A glutamate set among leucines and a methionine, on a helix of the target, marked the site addressed here. The target was a MoaD/ThiS family protein from Bacillota, possibly one domain of it, and the binder was a nanobody. All structures and outcomes were computed, and none was tested by experiment.

Target sequence: MAKVKFLPPLNQKTTKELFEIEADTLLELCLLLMEKFRLPNTLFFSPCGGLSKDIVILVNRRNAHTLKGLETDLNQDTEVLVMRYFVGG

Starting nanobody: QVQLVESGGGLVQPGGSLRLSCAASRSSSSFYYFGWYRQAPGKERESVASHVKKSHIFYADSVKGRFTISRDNAKNTVYLQMNSLKPEDTAVYYCTTVSSHSYPFSWGQGTQVTVSS

A model of the two together, with the target as the first chain:
Amino acid sequence: MAKVKFLPPLNQKTTKELFEIEADTLLELCLLLMEKFRLPNTLFFSPCGGLSKDIVILVNRRNAHTLKGLETDLNQDTEVLVMRYFVGG
Amino acid sequence: QVQLVESGGGLVQPGGSLRLSCAASRSSSSFYYFGWYRQAPGKERESVASHVKKSHIFYADSVKGRFTISRDNAKNTVYLQMNSLKPEDTAVYYCTTVSSHSYPFSWGQGTQVTVSS
Repeated sequence: MAKVKFLPPLNQKTTKELFEIEADTLLELCLLLMEKFRLPNTLFFSPCGGLSKDIVILVNRRNAHTLKGLETDLNQDTEVLVMRYFVGG
Repeated sequence: QVQLVESGGGLVQPGGSLRLSCAASRSSSSFYYFGWYRQAPGKERESVASHVKKSHIFYADSVKGRFTISRDNAKNTVYLQMNSLKPEDTAVYYCTTVSSHSYPFSWGQGTQVTVSS
């Protein structure tokens, strides 16, 4: 299970607690987070494909864009931080 | 791209049942995500039920125990069984998918469900 944490201010709409969730890829993780916390799909996903430009996801301290994006593999040793860009979105 | 066509909506009395269908133009077995959303007049579109890979199924609290999402891969079709319908379930219902090769959500045109005496 990957360890997930939301950072402010996004954690005000989700949770401030660190939690674990099972997902094999970042795509699956984002879909699960969207449904678990009842978040709009446009928070995570661009209309043109891939991650939204308004979200920052760090996988083991590396920006997902420098990895495989939504295809990035996850495992039980993976730490994921999720936040929005502060510049209004 | 995936084309989705919803059907099965209609007018039904409170306490009744409907089964919505969503036919997909591609094999449904490749989808990471199937979901049903609804939108009542003057309200935001809301998630009703979804199925994420590895059999994770989610329901909105307002429909839990009454609605069941399922799929038939042989027919490339996703279903929403809606039981014990209430007037507050009145809305346009949309199906949506995400596949491994398409990360924008694909949406159908919607089907109207009206629960009224």

Nanobody numbering is sequential, not an antibody scheme. All replacements were made in the nanobody, and each variant was built on and compared with the baseline, the best design up to that point.

## Variant 1: V52I

V52, in CDR2, lay against target L31 and L32. Predicted affinity was essentially unchanged by V52I. Isoleucine kept these contacts and also reached target E35, so the extra methyl group apparently fitted without adding much.

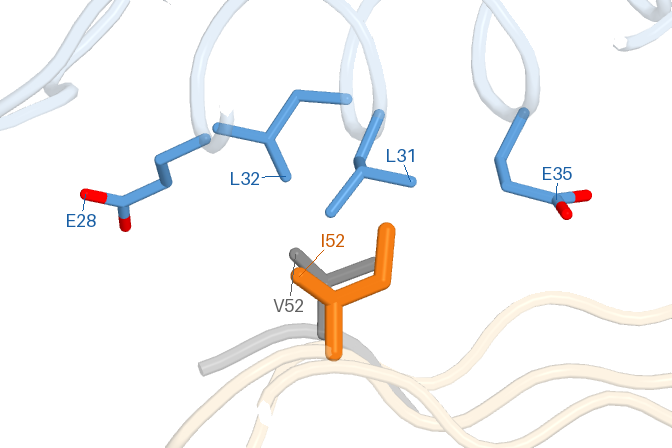
V52I near target L31, L32 and E35, with the old side chain gray, the new one orange and target residues blue. Only one of the repeated predictions is pictured each time, with dashes for its possible hydrogen bonds; only those that persist from model to model count as bonds in the text.

## Variant 2: Y33I

Y33I replaced a CDR1 tyrosine that rested on target L31, M34 and E35 and hydrogen-bonded to E35. Predicted affinity decreased sharply, and the complex could not be modelled reliably. Isoleucine probably lacked both the ring's reach and the hydroxyl needed by this mixed polar and nonpolar surface.

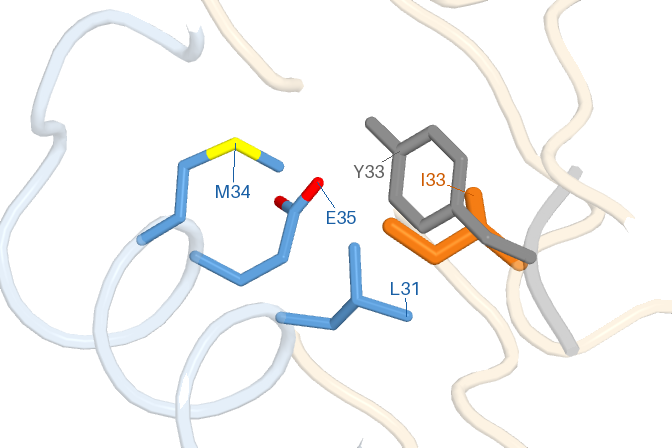
Y33I with target L31, M34 and E35.

## Variant 3: Y32F

Y32, in CDR1, touched target L27. Removing its hydroxyl with Y32F left predicted affinity about level. Phenylalanine made the same contact, suggesting that the hydroxyl was dispensable.

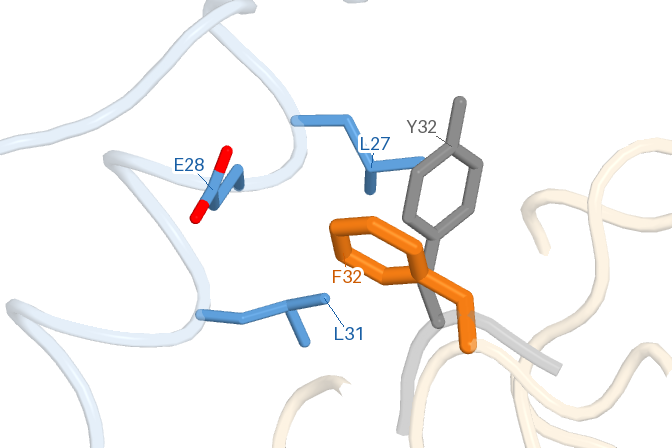
Y32F beside target L27, E28 and L31.

## Variant 4: V52Y

V52Y put an aromatic ring where valine met target L31 and L32. A large decrease in predicted affinity followed, with no dependable binding pose. A space that accepted isoleucine was probably too tight for tyrosine.

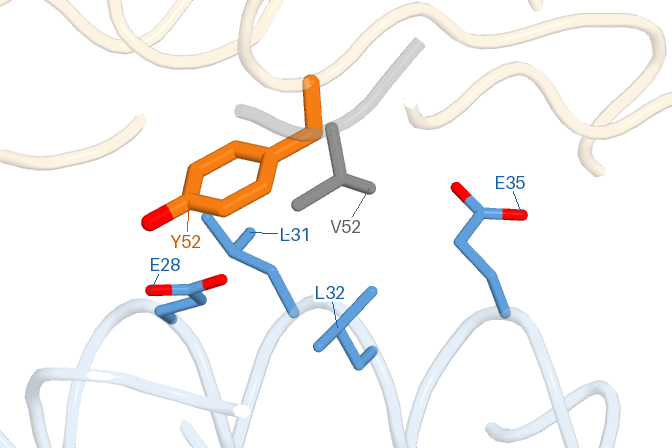
V52Y near target E28, L31, L32 and E35.

## Variant 5: Y32D, Y33W, F58L

Y32D and Y33W altered the tyrosines facing target L27 and the L31, M34 and E35 patch, while F58L shrank a CDR2 ring lying on target L32, E35 and K36. Predicted affinity decreased steeply, and the binder's placement became uncertain. Losing Y33 may have sufficed, but the replacements could not be separated.

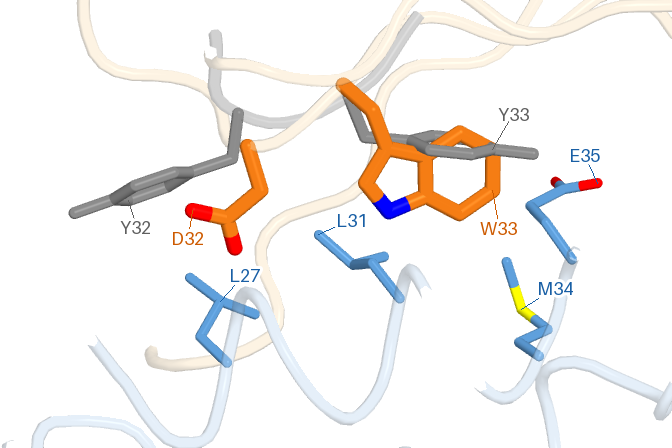
Y33W and Y32D, laid onto the baseline pose, with target L27, L31, M34 and E35.

## Variant 6: Y33D, F105S

Y33D replaced the tyrosine bonded to target E35, and F105S the CDR3 ring against target M34, N41 and F45. The pair greatly decreased predicted affinity and yielded no credible pose. Plausibly, aspartate repelled E35 and serine left nonpolar surface uncovered.

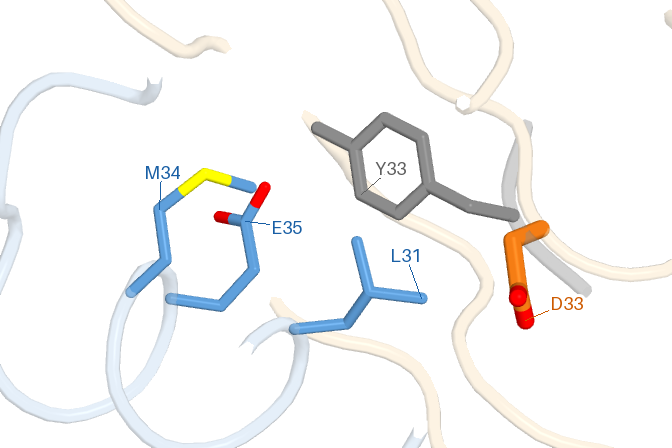
Y33D, laid onto the baseline pose, with target L31, M34 and E35.

## Variant 7: V98L

V98, in CDR3, only grazed target L27 and L31. With V98L, predicted affinity increased, and this variant became the baseline. Leucine settled against target L31 and F45, probably filling hydrophobic space beyond valine's reach. Binder H101 also gained hydrogen bonds to target E71 and, backbone to backbone, G50.

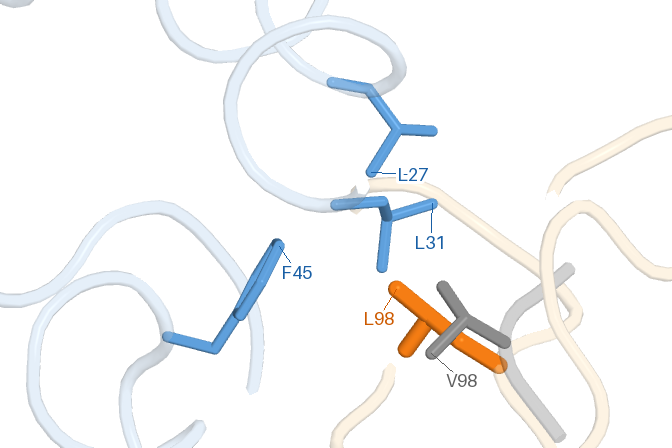
V98L among target L27, L31 and F45.

## Variant 8: S29F, Y32P, P104R

S29F changed a CDR1 residue with no lasting target contact, Y32P the ring on target L27, and P104R a CDR3 proline against target C48 and G49. Predicted affinity increased, and all were carried forward.

F29 stayed clear, P32 met target L31, and R104 lay on target C48 and hydrogen-bonded to the P47 backbone. Binder H101 lost its bonds and L98 left L31, but binder Y103 now touched target L27 and L70 and paired with the G50 backbone. This rearrangement of CDR3 may explain the gain, which no single replacement could claim.

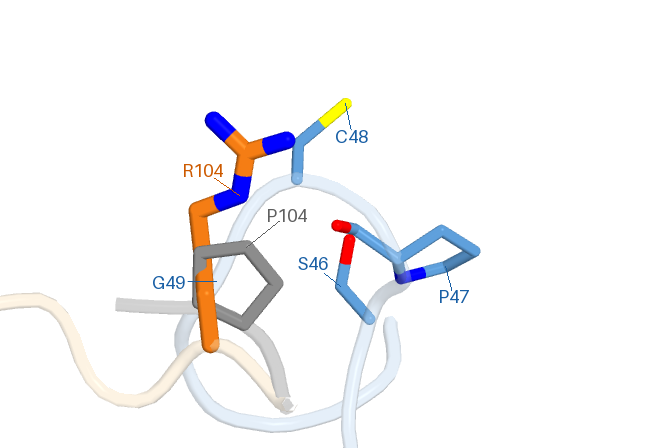
P104R beside target S46, P47, C48 and G49.

## Variant 9: K53D

K53D reversed the charge of a CDR2 lysine that formed a salt bridge with target E28. Predicted affinity hardly moved. Aspartate still touched E28 despite their like charges, implying that this bridge contributed little.

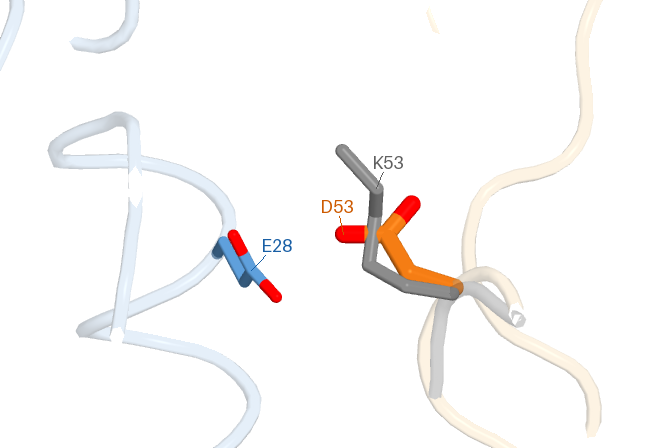
K53D with target E28.

## Variant 10: V52I

V52I was tried on the updated baseline, where valine still contacted target L31 and L32. No real change in predicted affinity resulted. The added contact with target E35 again seemed to matter little.

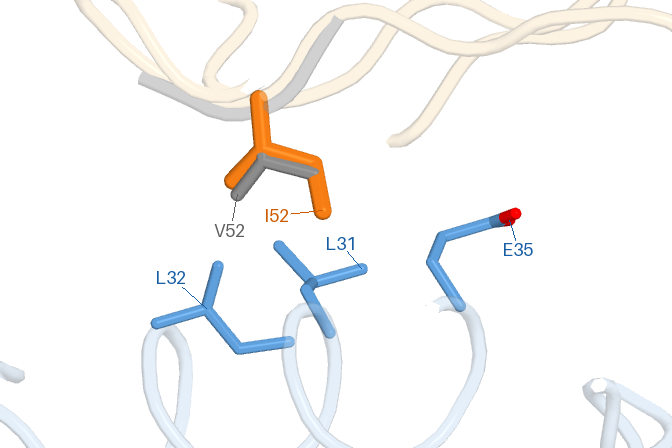
V52I with target L31, L32 and E35.

## Variant 11: S55N, S102D

S55N altered a CDR2 serine without a stable target contact, and S102D a CDR3 serine that brushed target G49 and G50. Together they increased predicted affinity and entered the baseline. Neither new side chain engaged the target more closely. Binder K54, however, gained salt bridges to target D24 and E28, while R104 lost its bond to P47. The benefit was probably indirect, perhaps through the positioning of CDR2.

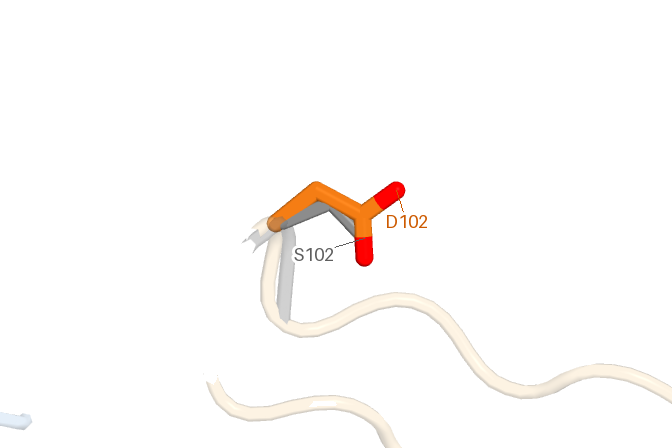
S102D, with no target residue close enough to be drawn.

## Variant 12: Y33R, V52I, K53G

Y33R replaced the tyrosine on target L31, M34 and E35, V52I the valine on L31 and L32, and K53G the lysine against E28. Predicted affinity decreased. Arginine kept the L31 and M34 contacts and formed a salt bridge with E35, isoleucine reached E35, and glycine scarcely met E28. Binder H56 gained a hydrogen bond to the target E22 backbone, but K54 lost its bridges and framework S47 its bond to target R38. Since V52I alone was neutral, the other replacements were likelier causes.

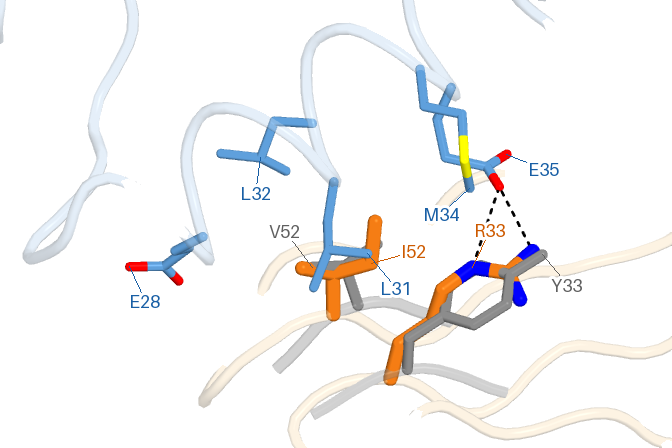
Y33R and V52I with target E28, L31, L32, M34 and E35.

## Variant 13: P32V, S50K

P32V changed the proline on target L31, and S50K a CDR2 serine hydrogen-bonded to target E35. The decrease in predicted affinity was large. Valine touched target L27, lysine formed a salt bridge with E35, and CDR3 gained contacts, yet binder Y33 lost its packing against M34 and E35. The long lysine may have crowded the tyrosine, although it was not tested alone.

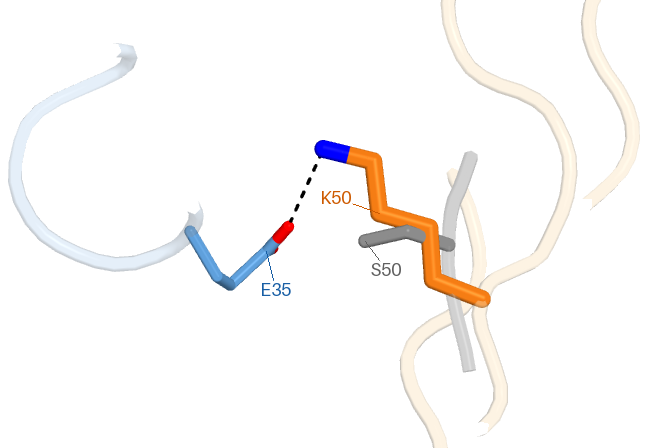
S50K with target E35.

## Variant 14: F34M, K53G, L98Y

F34M changed a CDR1 residue with no consistent target contact, K53G the lysine on target E28, and L98Y the leucine on target L27 and F45. This combination decreased predicted affinity. M34 of the binder stayed clear, G53 hardly reached E28, and Y98 added contact with target L31. Binder K54 lost its salt bridges, as in the earlier K53G variant, hinting that glycine loosened the loop.

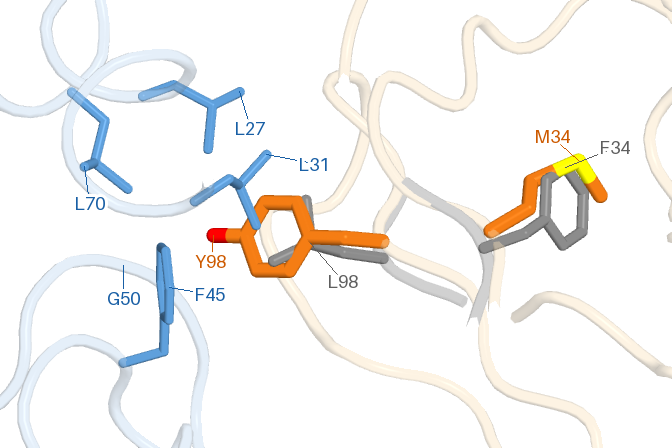
L98Y and F34M with target L27, L31, F45, G50 and L70.

## Variant 15: V52I

V52I again enlarged the valine on target L31 and L32, this time alone on the current baseline. Predicted affinity held steady. Isoleucine reached target E35 as before, and seemed interchangeable with valine.

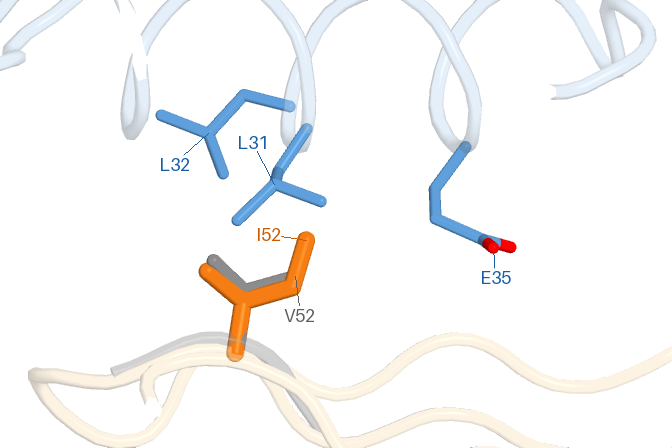
V52I against target L31, L32 and E35.

## Variant 16: S50F, F58Y, Y103P

S50F replaced the serine bonded to target E35, and F58Y the ring on target L32, E35 and K36. Y103P removed a tyrosine that touched target L27, L70 and E71 and hydrogen-bonded to E71 and the G50 backbone. Predicted affinity decreased drastically, and no trustworthy pose emerged. Phenylalanine may have crowded E35, and proline, lacking an amide hydrogen, may have broken the backbone pairing.

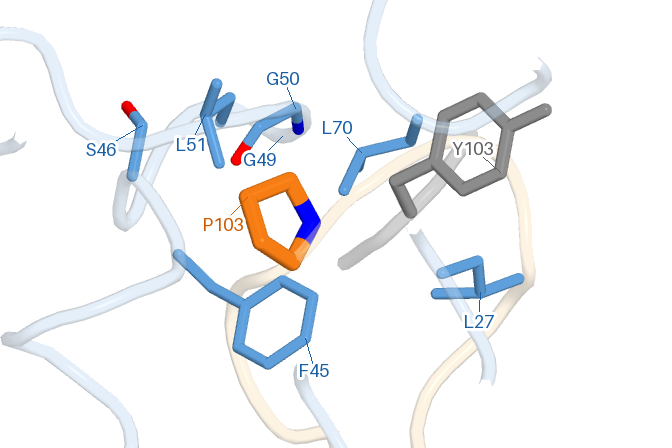
Y103P, laid onto the baseline pose, near target L27, F45, G50 and L70.

## Variant 17: K53D

K53 now rested on target E28 without a salt bridge. K53D made no appreciable difference to predicted affinity. Aspartate only skimmed E28, and binder L98 lost contact with target L27. The K54 bridges survived, perhaps making the charge at 53 unimportant.

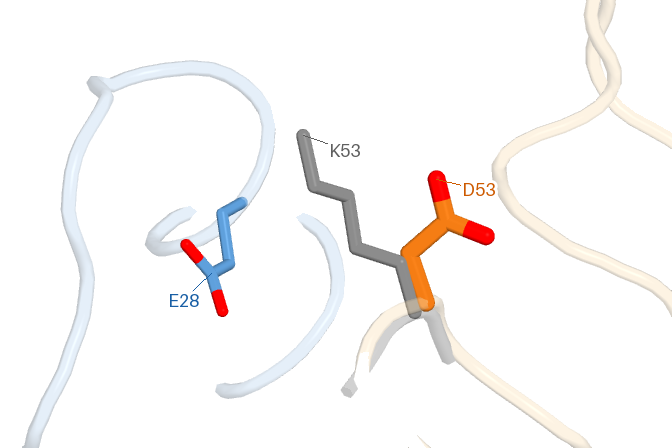
K53D beside target E28.

## Variant 18: Y33G, K54L, D102T

Y33G removed the ring on target L31, M34 and E35, K54L the bridges to target D24 and E28, and D102T an aspartate loosely adjoining target G49 and G50. Predicted affinity decreased markedly. Glycine merely grazed L31, leucine made no persistent contact, and threonine remained peripheral. A new hydrogen bond from binder S47 to E35 apparently could not offset the lost ring and charge.

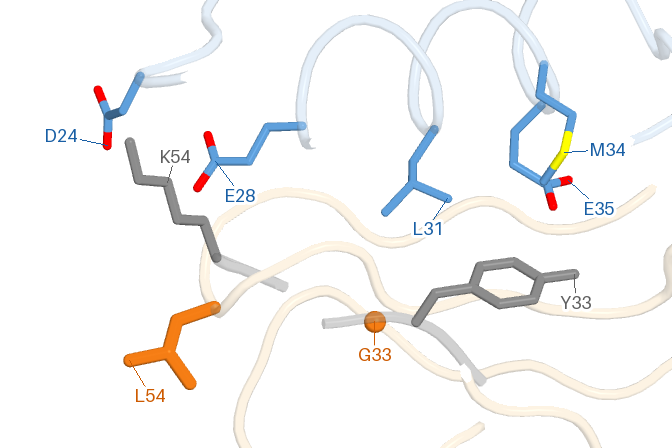
Y33G and K54L with target D24, E28, L31, M34 and E35.

## The final design and the site's preferences

The best design was variant 11, carrying S29F, Y32P, S55N, V98L, S102D and P104R. Its predicted affinity showed a large increase over the start, and its interface was modelled with moderate confidence.

Final nanobody: QVQLVESGGGLVQPGGSLRLSCAASRSSFSFPYFGWYRQAPGKERESVASHVKKNHIFYADSVKGRFTISRDNAKNTVYLQMNSLKPEDTAVYYCTTLSSHDYRFSWGQGTQVTVSS

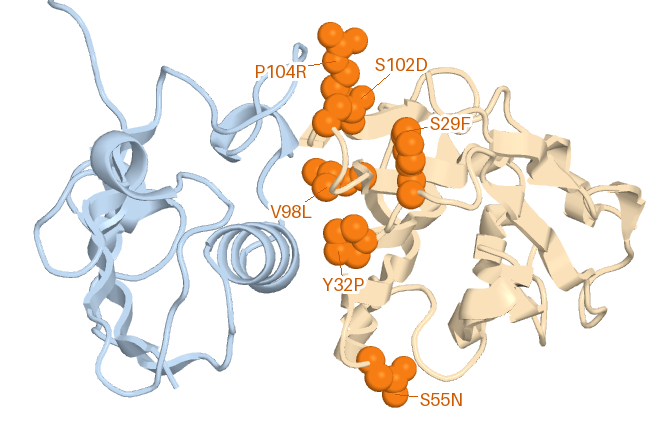
The final complex, with the target pale blue, the binder pale orange and side chains differing from the start as orange spheres.

The predictions favored a binder that covered the target's hydrophobic helix face while hydrogen-bonding to E35. Binder Y33 did both, supported by the small, polar S50. Position 52 suited valine or isoleucine against target L31 and L32, and position 98 favored leucine over valine near target L27 and F45. Binder F58, Y103 and F105 supplied aromatic packing, Y103 also paired with the target G50 backbone, and K54 offered positive charge to target D24 and E28, although none was tested alone. Position 32 did not need a hydroxyl, and position 53 tolerated either charge.

The predictions argued against replacing Y33 or placing tyrosine at 52 and, from combined replacements only, against bulk at 50, glycine at 53 and proline at 103. Variants that traded a hydrogen bond to target E35 for a salt bridge had decreased predicted affinity, suggesting that fit mattered more there than opposite charge.